Biochemist: The target is a HigA family addiction module antitoxin from Nitrobacteraceae.

Target sequence: MTKKLPPVHPGEILREEFLLPMNVSPYAVAAACGVPRTRIERLARQETPVTADTALRLAKYFGTTPNFWMNLQAQFDLEVAEDNSAEELKRIRPRKATFARPLTALIGARSK

Starting nanobody, numbered sequentially along the chain: EVQLVESGGGLVQAGGSLRLSCVASGIILEGHLIAWYRQPPGNERDWVATIIRGVPDYADSVKGRFTVSRDNAKNTLYLQMNSLEPEDTATYYCWDNRSKIWGQGTLVTVSS

Predicted complex (target, then binder):
């Protein structure tokens, strides 16, 4: 295999890690979440992205945070965009950073 | 056959740090949703953290203090625990969501 694996859509994660192992249909999830069944069906078929509204509902139903779903979507979008634009991105030359790293980097090291 | 083996538990003073390991066999850890749970003495197992495809999720009680990470070459999941508190005392378990397999657990005791 001479190229990297395709980006993983959040719908694949929903299907493979939640729906199938828990034996729960997209219809049942939609009913529990108070949304049209097609919203969950299309997501599971990887036809639509996870929206913030869907992320909140899936988080409540499955016991994740909403950010879990949004971060899966963001990672997918970045990977697809990178694959589509790799040569154009190589031509962009970084500007010297004008945003200085805040002293708060030491605050992060003191973590709560 | 899927096996998960946790290690790295021990006795630590409050404010201290520990790093737990979960070594997987029978699966390629990178492609699975893997979670850390903990069982405080006399209580049920509580969710701690999850990771899938580099996307982590954390329970509110550990956010900012615990970090989940993965070493694909060693097929190993890590839980870095900082700023430990006595209420973090528990047996910590690794869980593979697809196979529904638990590890044996590793005991963490945080003294005040």
């Amino acid at each position: 295999m001479t190229k990297k694996l395709p980006p993983v859509h959040p719908g694949e994660i929903l299907r493979e890690e939640f729906l199938l192992p828990m034996n729960v249909s997209p219809y049942a999830v939609a009913a529990a979440c108070g949304v049209p069944r097609t919203r969950i069906e299309r997501l599971a078929r990887q036809e639509t992205p996870v929206t913030a509204d869907t992320a909140l509902r899936l988080a409540k139903y499955f016991g994740t945070t909403p950010n879990f779903w949004m971060n899966l979507q963001a990672q997918f979008d970045l990977e697809v965009a990178e694959d589509n634009s790799a040569e154009e991105l190589k031509r962009i030359r970084p500007r010297k950073a004008t945003f200085a790293r805040p002293l708060t980097a030491l605050i992060g090291a003191r973590s709560k | 056959e899927v096996q998960l083996v946790e290690s790295g538990g021990g006795l630590v003073q409050a404010g201290g740090s520990l790093r737990l390991s979960c070594v997987a066999s029978g699966i390629i850890l990178e492609g699975h949703l893997i979670a850390w749970y903990r069982q405080p003495p006399g209580n049920e197992r509580d969710w701690v953290a999850t990771i899938i495809r580099g996307v982590p999720d954390y329970a509110d009680s550990v956010k900012g203090r615990f970090t989940v990470s993965r070493d694909n070459a060693k097929n190993t999941l890590y839980l870095q625990m900082n700023s430990l508190e006595p209420e973090d005392t528990a047996t910590y378990y690794c869980w593979d969501n697809r196979s529904k397999i638990w590890g044996q657990g590793t005991l963490v005791t945080v003294s005040s």

Structural biologist: All structures and effects on binding here are computed by a prediction model, not measured in a laboratory.

Biochemist: The first round changes the nanobody by Leu33Val+Arg98Asn. What happens?

Structural biologist: The predicted effect is strongly negative, so the starting design remains the current lead. Leu33 in CDR1 rests against the target's Glu17 and Phe18, with its backbone hydrogen-bonded to Glu17, while Arg98 in CDR3 forms a salt bridge with that glutamate. The variant has no reliable pose. Shorter reach and lost charge could both matter.

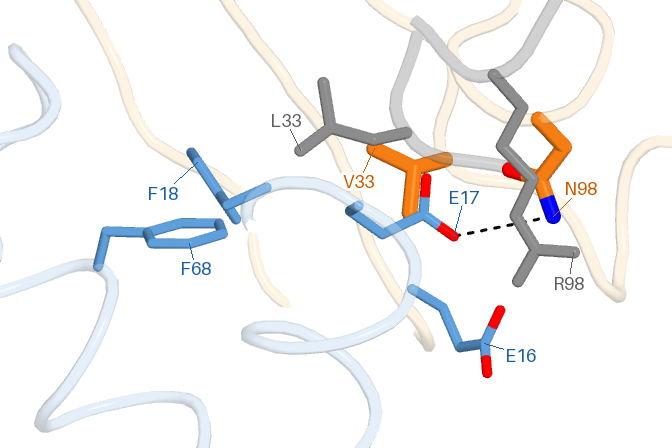
Leu33Val+Arg98Asn near target Glu17 and Phe18, with old side chains gray, new ones orange and target residues blue. Here and below, any dashes link polar atoms that lie close in one sampled model; the text follows the consensus of the predictions, so the two can differ.

Biochemist: What about Asp57Arg+Lys100Thr?

Structural biologist: That pair is inferior by the score. Asp57 in CDR2 hydrogen-bonds to the side chain and backbone of the target's Thr65 and lies against its Phe68. Lys100 in CDR3 hydrogen-bonds to the backbone of target Pro21. The model cannot place the variant confidently, and neither change can be singled out.

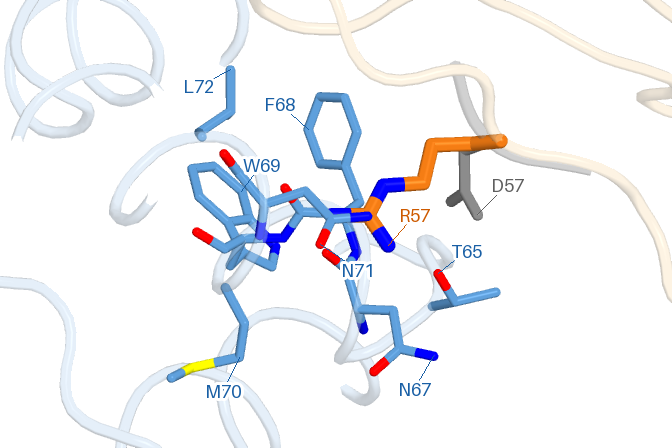
Asp57Arg laid onto the earlier pose, near target Thr65 and Phe68.

Biochemist: And Arg98Asn+Lys100Tyr?

Structural biologist: It is expected to reduce affinity sharply, again without a dependable pose. Both CDR3 positions lose their positive charge, and asparagine cannot form a salt bridge with target Glu17. The shared Arg98Asn makes it a suspect here and in the first round, though not a proven cause.

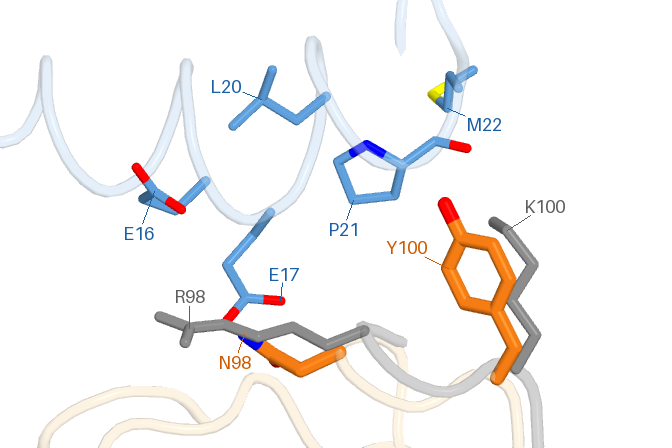
Arg98Asn+Lys100Tyr laid onto the earlier pose, near target Glu17 and Pro21.

Biochemist: How does Ile52Ala+Gly54Lys in CDR2 fare?

Structural biologist: The predicted effect is positive, and this becomes the current lead. Gly54 only grazes the target's Gln75, whereas lysine lies along it and forms a salt bridge with Glu79. Alanine keeps Ile52's contact with target Phe68 but gives up Ile13. The binder's Asn97 also loses its hydrogen bond to the Glu17 side chain. The new charge pair may outweigh those losses, but the two changes share the credit.

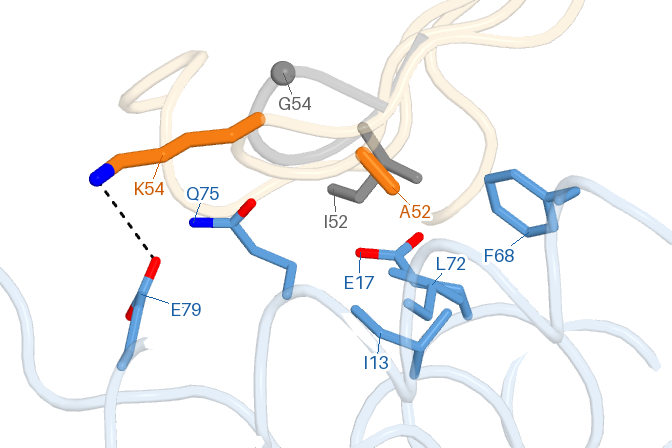
Ile52Ala+Gly54Lys with target Ile13, Phe68, Gln75 and Glu79.

Biochemist: What does Asp57Tyr do to that design?

Structural biologist: It is far inferior by the score, and no trustworthy pose emerges. A bulky aromatic ring probably cannot reproduce the short carboxylate's hydrogen bonds to the target's Thr65 loop.

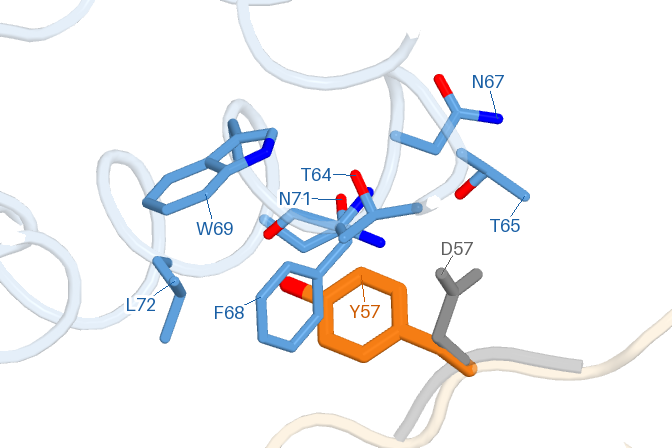
Asp57Tyr laid onto the earlier pose, near target Thr65, Phe68 and Asn71.

Biochemist: Next is Gly31Thr, in CDR1.

Structural biologist: This is expected to enhance affinity and joins the current lead. Glycine just brushes target Glu17, and threonine brushes both Glu17 and Leu5. Such faint contacts hardly explain the gain. Replacing a flexible glycine might steady the loop.

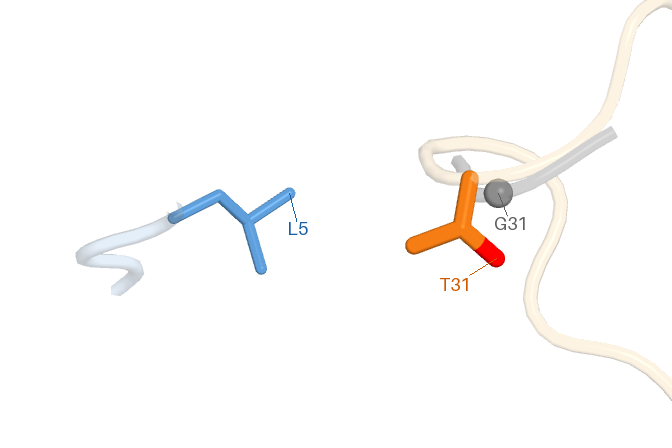
Gly31Thr beside target Leu5.

Biochemist: And Asp57Tyr with Thr31 in place?

Structural biologist: The predicted effect is again very negative. This time the nanobody adopts a different pose, with tyrosine against the target's Phe68, Asn71 and Leu72 and the hydrogen bonds to Thr65 gone. The added packing apparently cannot replace that polar anchor.

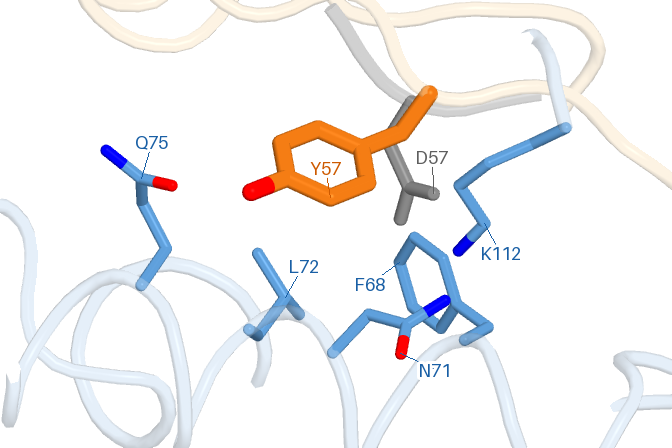
Asp57Tyr with the old binder laid onto the new pose, near target Phe68, Asn71 and Leu72.

Biochemist: What comes of Arg98Tyr?

Structural biologist: Affinity is expected to fall steeply. Arginine both packs against target Glu17 and pairs with its charge, while tyrosine makes only glancing contact with Glu16 and Glu17. A neutral, rigid ring seems poorly matched to this acidic stretch of helix.

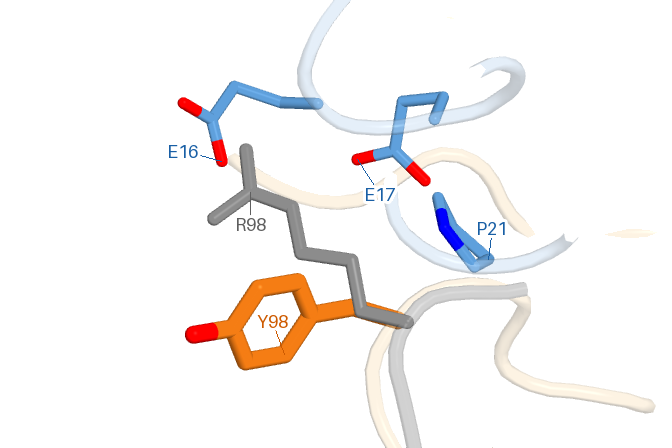
Arg98Tyr near target Glu16 and Glu17.

Biochemist: And Arg98Leu?

Structural biologist: It is inferior by the score, though less so than tyrosine. Leucine keeps the packing on target Glu17 but not the salt bridge. The binder's Asn97 regains its hydrogen bond to the Glu17 side chain, while Lys100 loses hold of target Pro21. Together, these variants suggest that packing and charge both count at position 98.

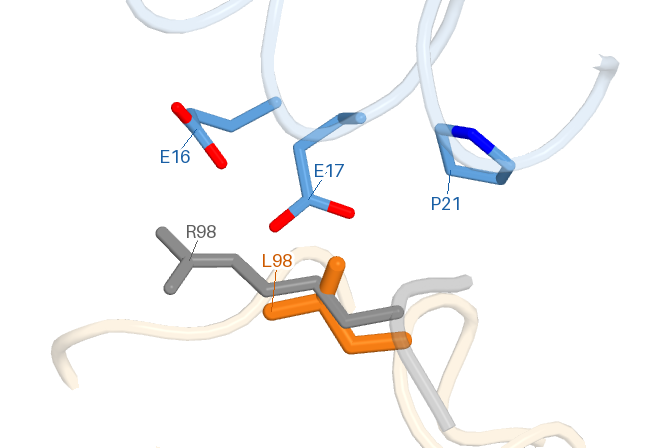
Arg98Leu near target Glu17 and Pro21.

Biochemist: How about Arg53Ile, in CDR2?

Structural biologist: The predicted effect is large and negative. In the current lead, Arg53 lies against the target's Leu5 and Val8 and hydrogen-bonds to the backbone of Pro6. Isoleucine touches Val8 and Ile13 but misses Leu5, and its side chain cannot donate a hydrogen bond. Although binder Asn97 again bonds to the side chain of target Glu17, this loop seems to need arginine's length and polar tip.

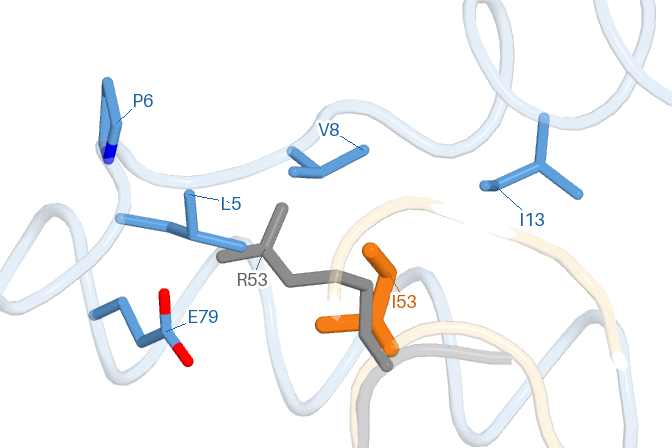
Arg53Ile with target Leu5, Pro6, Val8 and Ile13.

Biochemist: What does Lys100Arg do?

Structural biologist: It is superior by the score and is carried into the current lead. Arginine keeps the positive charge and the packing on target Pro21, but loses lysine's hydrogen bond to that residue's backbone. Elsewhere, the binder's Leu33 gains contact with target Phe68. The nanobody may sit more snugly, though the contacts at position 100 do not explain the gain.

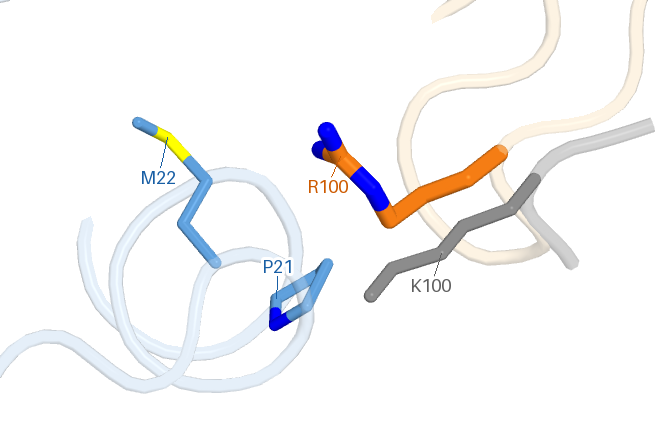
Lys100Arg beside target Pro21 and Met22.

Biochemist: What follows from Asp57Ser?

Structural biologist: A major reduction in affinity is expected, and the pose becomes uncertain. Serine is small and polar, so bulk cannot be the whole problem at this position. Aspartate's reach and carboxylate geometry probably suit the hydrogen-bond donors of target Thr65 better than a hydroxyl does.

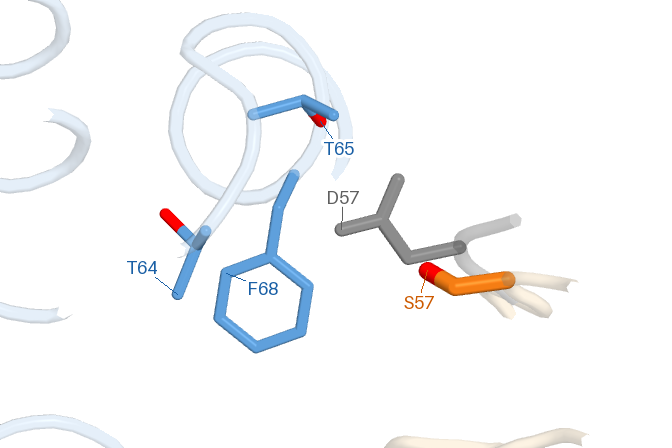
Asp57Ser near target Thr64, Thr65 and Phe68.

Biochemist: And Glu30Met+Lys54Leu?

Structural biologist: This pair is much inferior by the score. Methionine in CDR1 touches target Leu5 as glutamate does. Leucine keeps the contact with target Gln75 but loses the salt bridge to Glu79. The binder's Leu33 and Arg100 also come away from target Phe68 and Pro21, respectively. The missing salt bridge is a plausible cause, but Glu30Met may contribute.

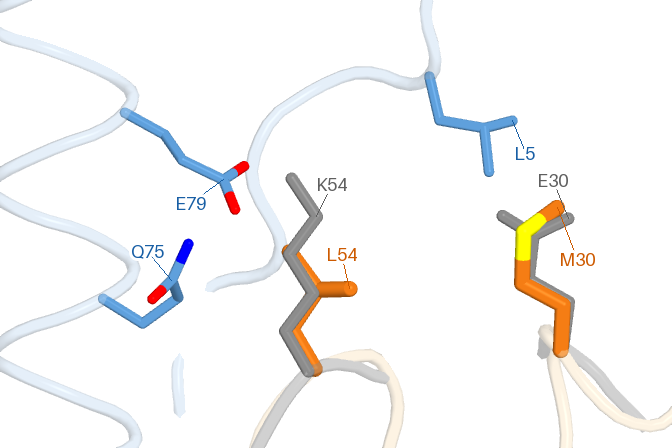
Glu30Met+Lys54Leu with target Leu5, Gln75 and Glu79.

Biochemist: What is the result of Val55Pro?

Structural biologist: Its predicted effect is severely negative, with no convincing placement on the target. Val55 in CDR2 nestles against the target's helical surface of Phe68, Asn71, Leu72 and Gln75. Proline is also nonpolar, but it restricts the backbone and removes an amide hydrogen, which could distort the loop.

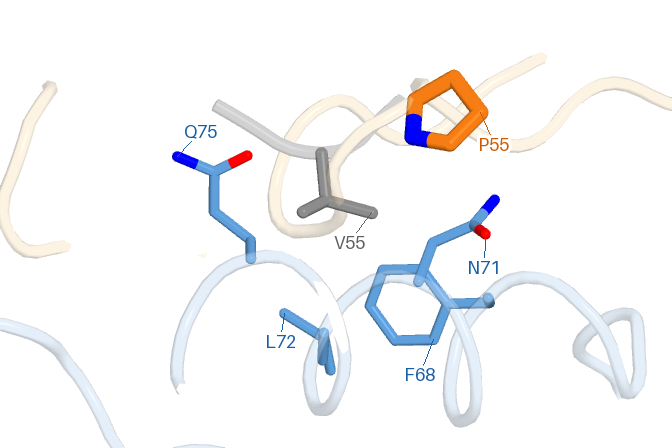
Val55Pro laid onto the earlier pose, near target Phe68, Asn71, Leu72 and Gln75.

Biochemist: How does Arg53Gly compare?

Structural biologist: It is expected to reduce affinity greatly. Arginine's contacts with target Leu5, Pro6 and Val8 vanish, and glycine makes no lasting contact of its own. Binder Leu33 also loses target Phe68, and Arg100 loses Pro21. As with isoleucine, the likely problem is a lost grip on the target's N-terminal loop.

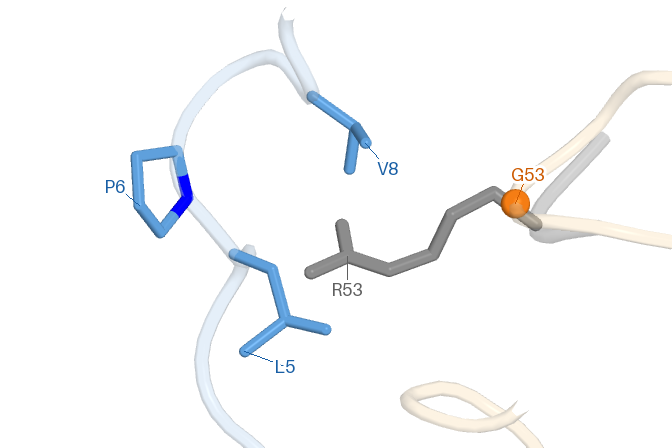
Arg53Gly near target Leu5, Pro6 and Val8.

Biochemist: What about Asp57Gln+Arg100Trp?

Structural biologist: The variant is inferior by the score, by a wide margin, and its pose shifts. Glutamine leaves target Thr65, instead packing on Phe68 and Asn71 and hydrogen-bonding to Asn71 and the Phe68 backbone. Tryptophan loses Pro21 and finds no stable partner. Binder Arg53 gains a salt bridge to target Glu12 but releases Leu5 and Pro6, and binder Glu30 also leaves Leu5. The new bonds evidently do not compensate, and either change could be responsible.

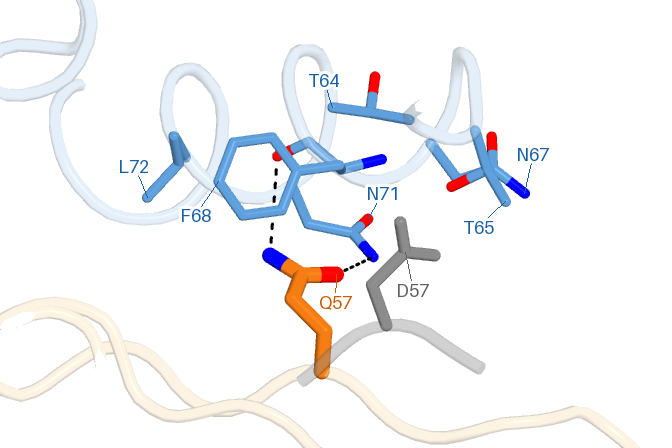
Asp57Gln with target Thr65, Phe68 and Asn71.

Biochemist: And Ala52Trp+Val55Leu?

Structural biologist: Here the predicted effect is heavily negative. Tryptophan reaches the target's Val8, Ile13 and Leu72, and leucine keeps Asn71, Leu72 and Gln75, but both lose Phe68. Binder Lys54 leaves target Gln75 and Glu79, with Arg53 taking over the salt bridge, and the backbone of binder Arg98 gains a hydrogen bond to Glu17. The combined bulk may push CDR2 out of its preferred fit.

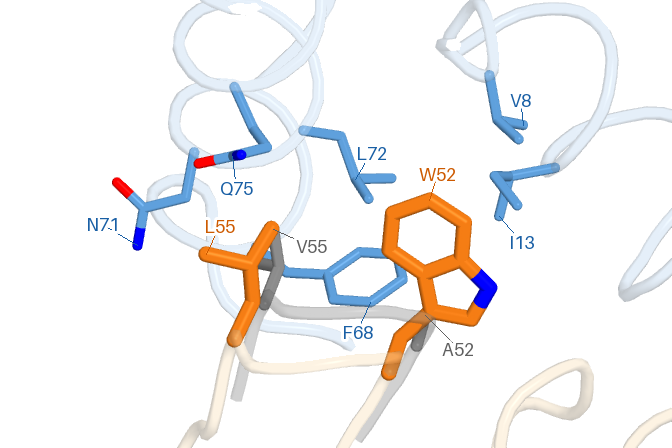
Ala52Trp+Val55Leu with target Val8, Ile13, Phe68 and Leu72.

Biochemist: What happens with Asn97Asp, in CDR3?

Structural biologist: It is expected to reduce affinity. Asparagine hydrogen-bonds to the backbone of target Glu17, whereas aspartate loses that bond and sets a negative charge near the glutamate. Binder Leu33 also loses target Phe68. The two side chains are nearly the same shape, so repulsion and the missing donor are the likely reasons.

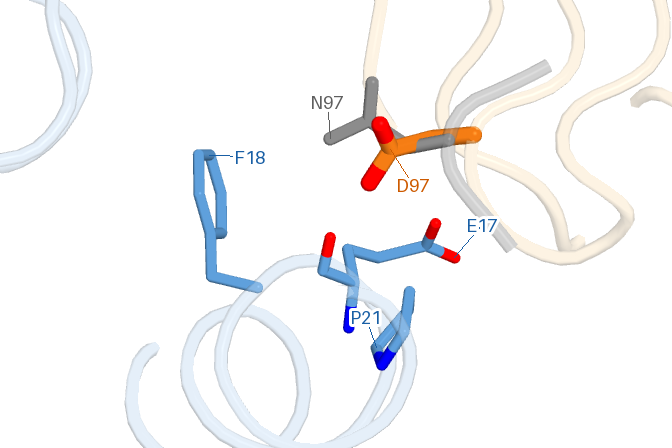
Asn97Asp near target Glu17 and Phe18.

Biochemist: Which design is best overall?

Structural biologist: The one carrying Gly31Thr+Ile52Ala+Gly54Lys+Lys100Arg. It is far superior to the starting nanobody by the score, and its interface is predicted with confidence.

Final sequence: EVQLVESGGGLVQAGGSLRLSCVASGIILETHLIAWYRQPPGNERDWVATIARKVPDYADSVKGRFTVSRDNAKNTLYLQMNSLEPEDTATYYCWDNRSRIWGQGTLVTVSS

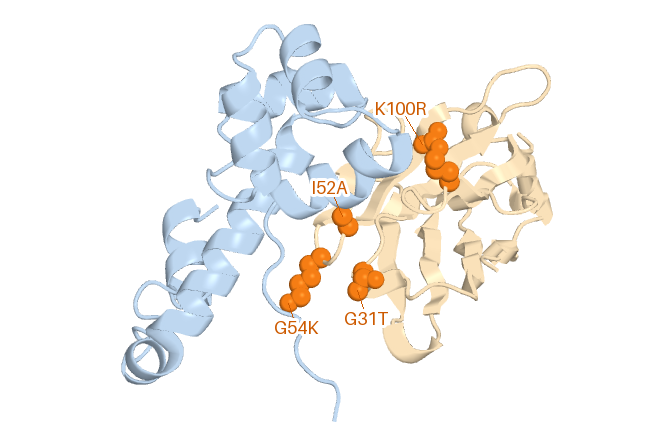
The whole final complex, with the target pale blue, the binder pale orange and side chains that differ from the start as orange spheres.

Biochemist: So what does this target want from a binder?

Structural biologist: The predictions favor a compact nonpolar center surrounded by well-placed polar groups. Binder Leu33, Ala52 and Val55 gather around the target's Phe68, with Leu33 also covering Phe18 and Val55 covering Leu72. Around them, the binder needs aspartate at 57 to hydrogen-bond with target Thr65, and a long hydrogen-bond donor, arginine, at 53 for the Leu5 to Val8 loop. Target Glu17 is best met by binder Arg98 and a neutral donor, Asn97. Lysine at binder position 54 appears to suit target Glu79, although it is only ever changed alongside another residue. At the edges, the model prefers Thr31 to glycine and Arg100 to lysine, for less clear reasons.

The predictions argue against replacing Asp57, Arg53 or Arg98, putting a negative charge beside target Glu17, placing proline at 55, or enlarging 52 and 55 together. New contacts are not expected to help when they come at the cost of these anchors.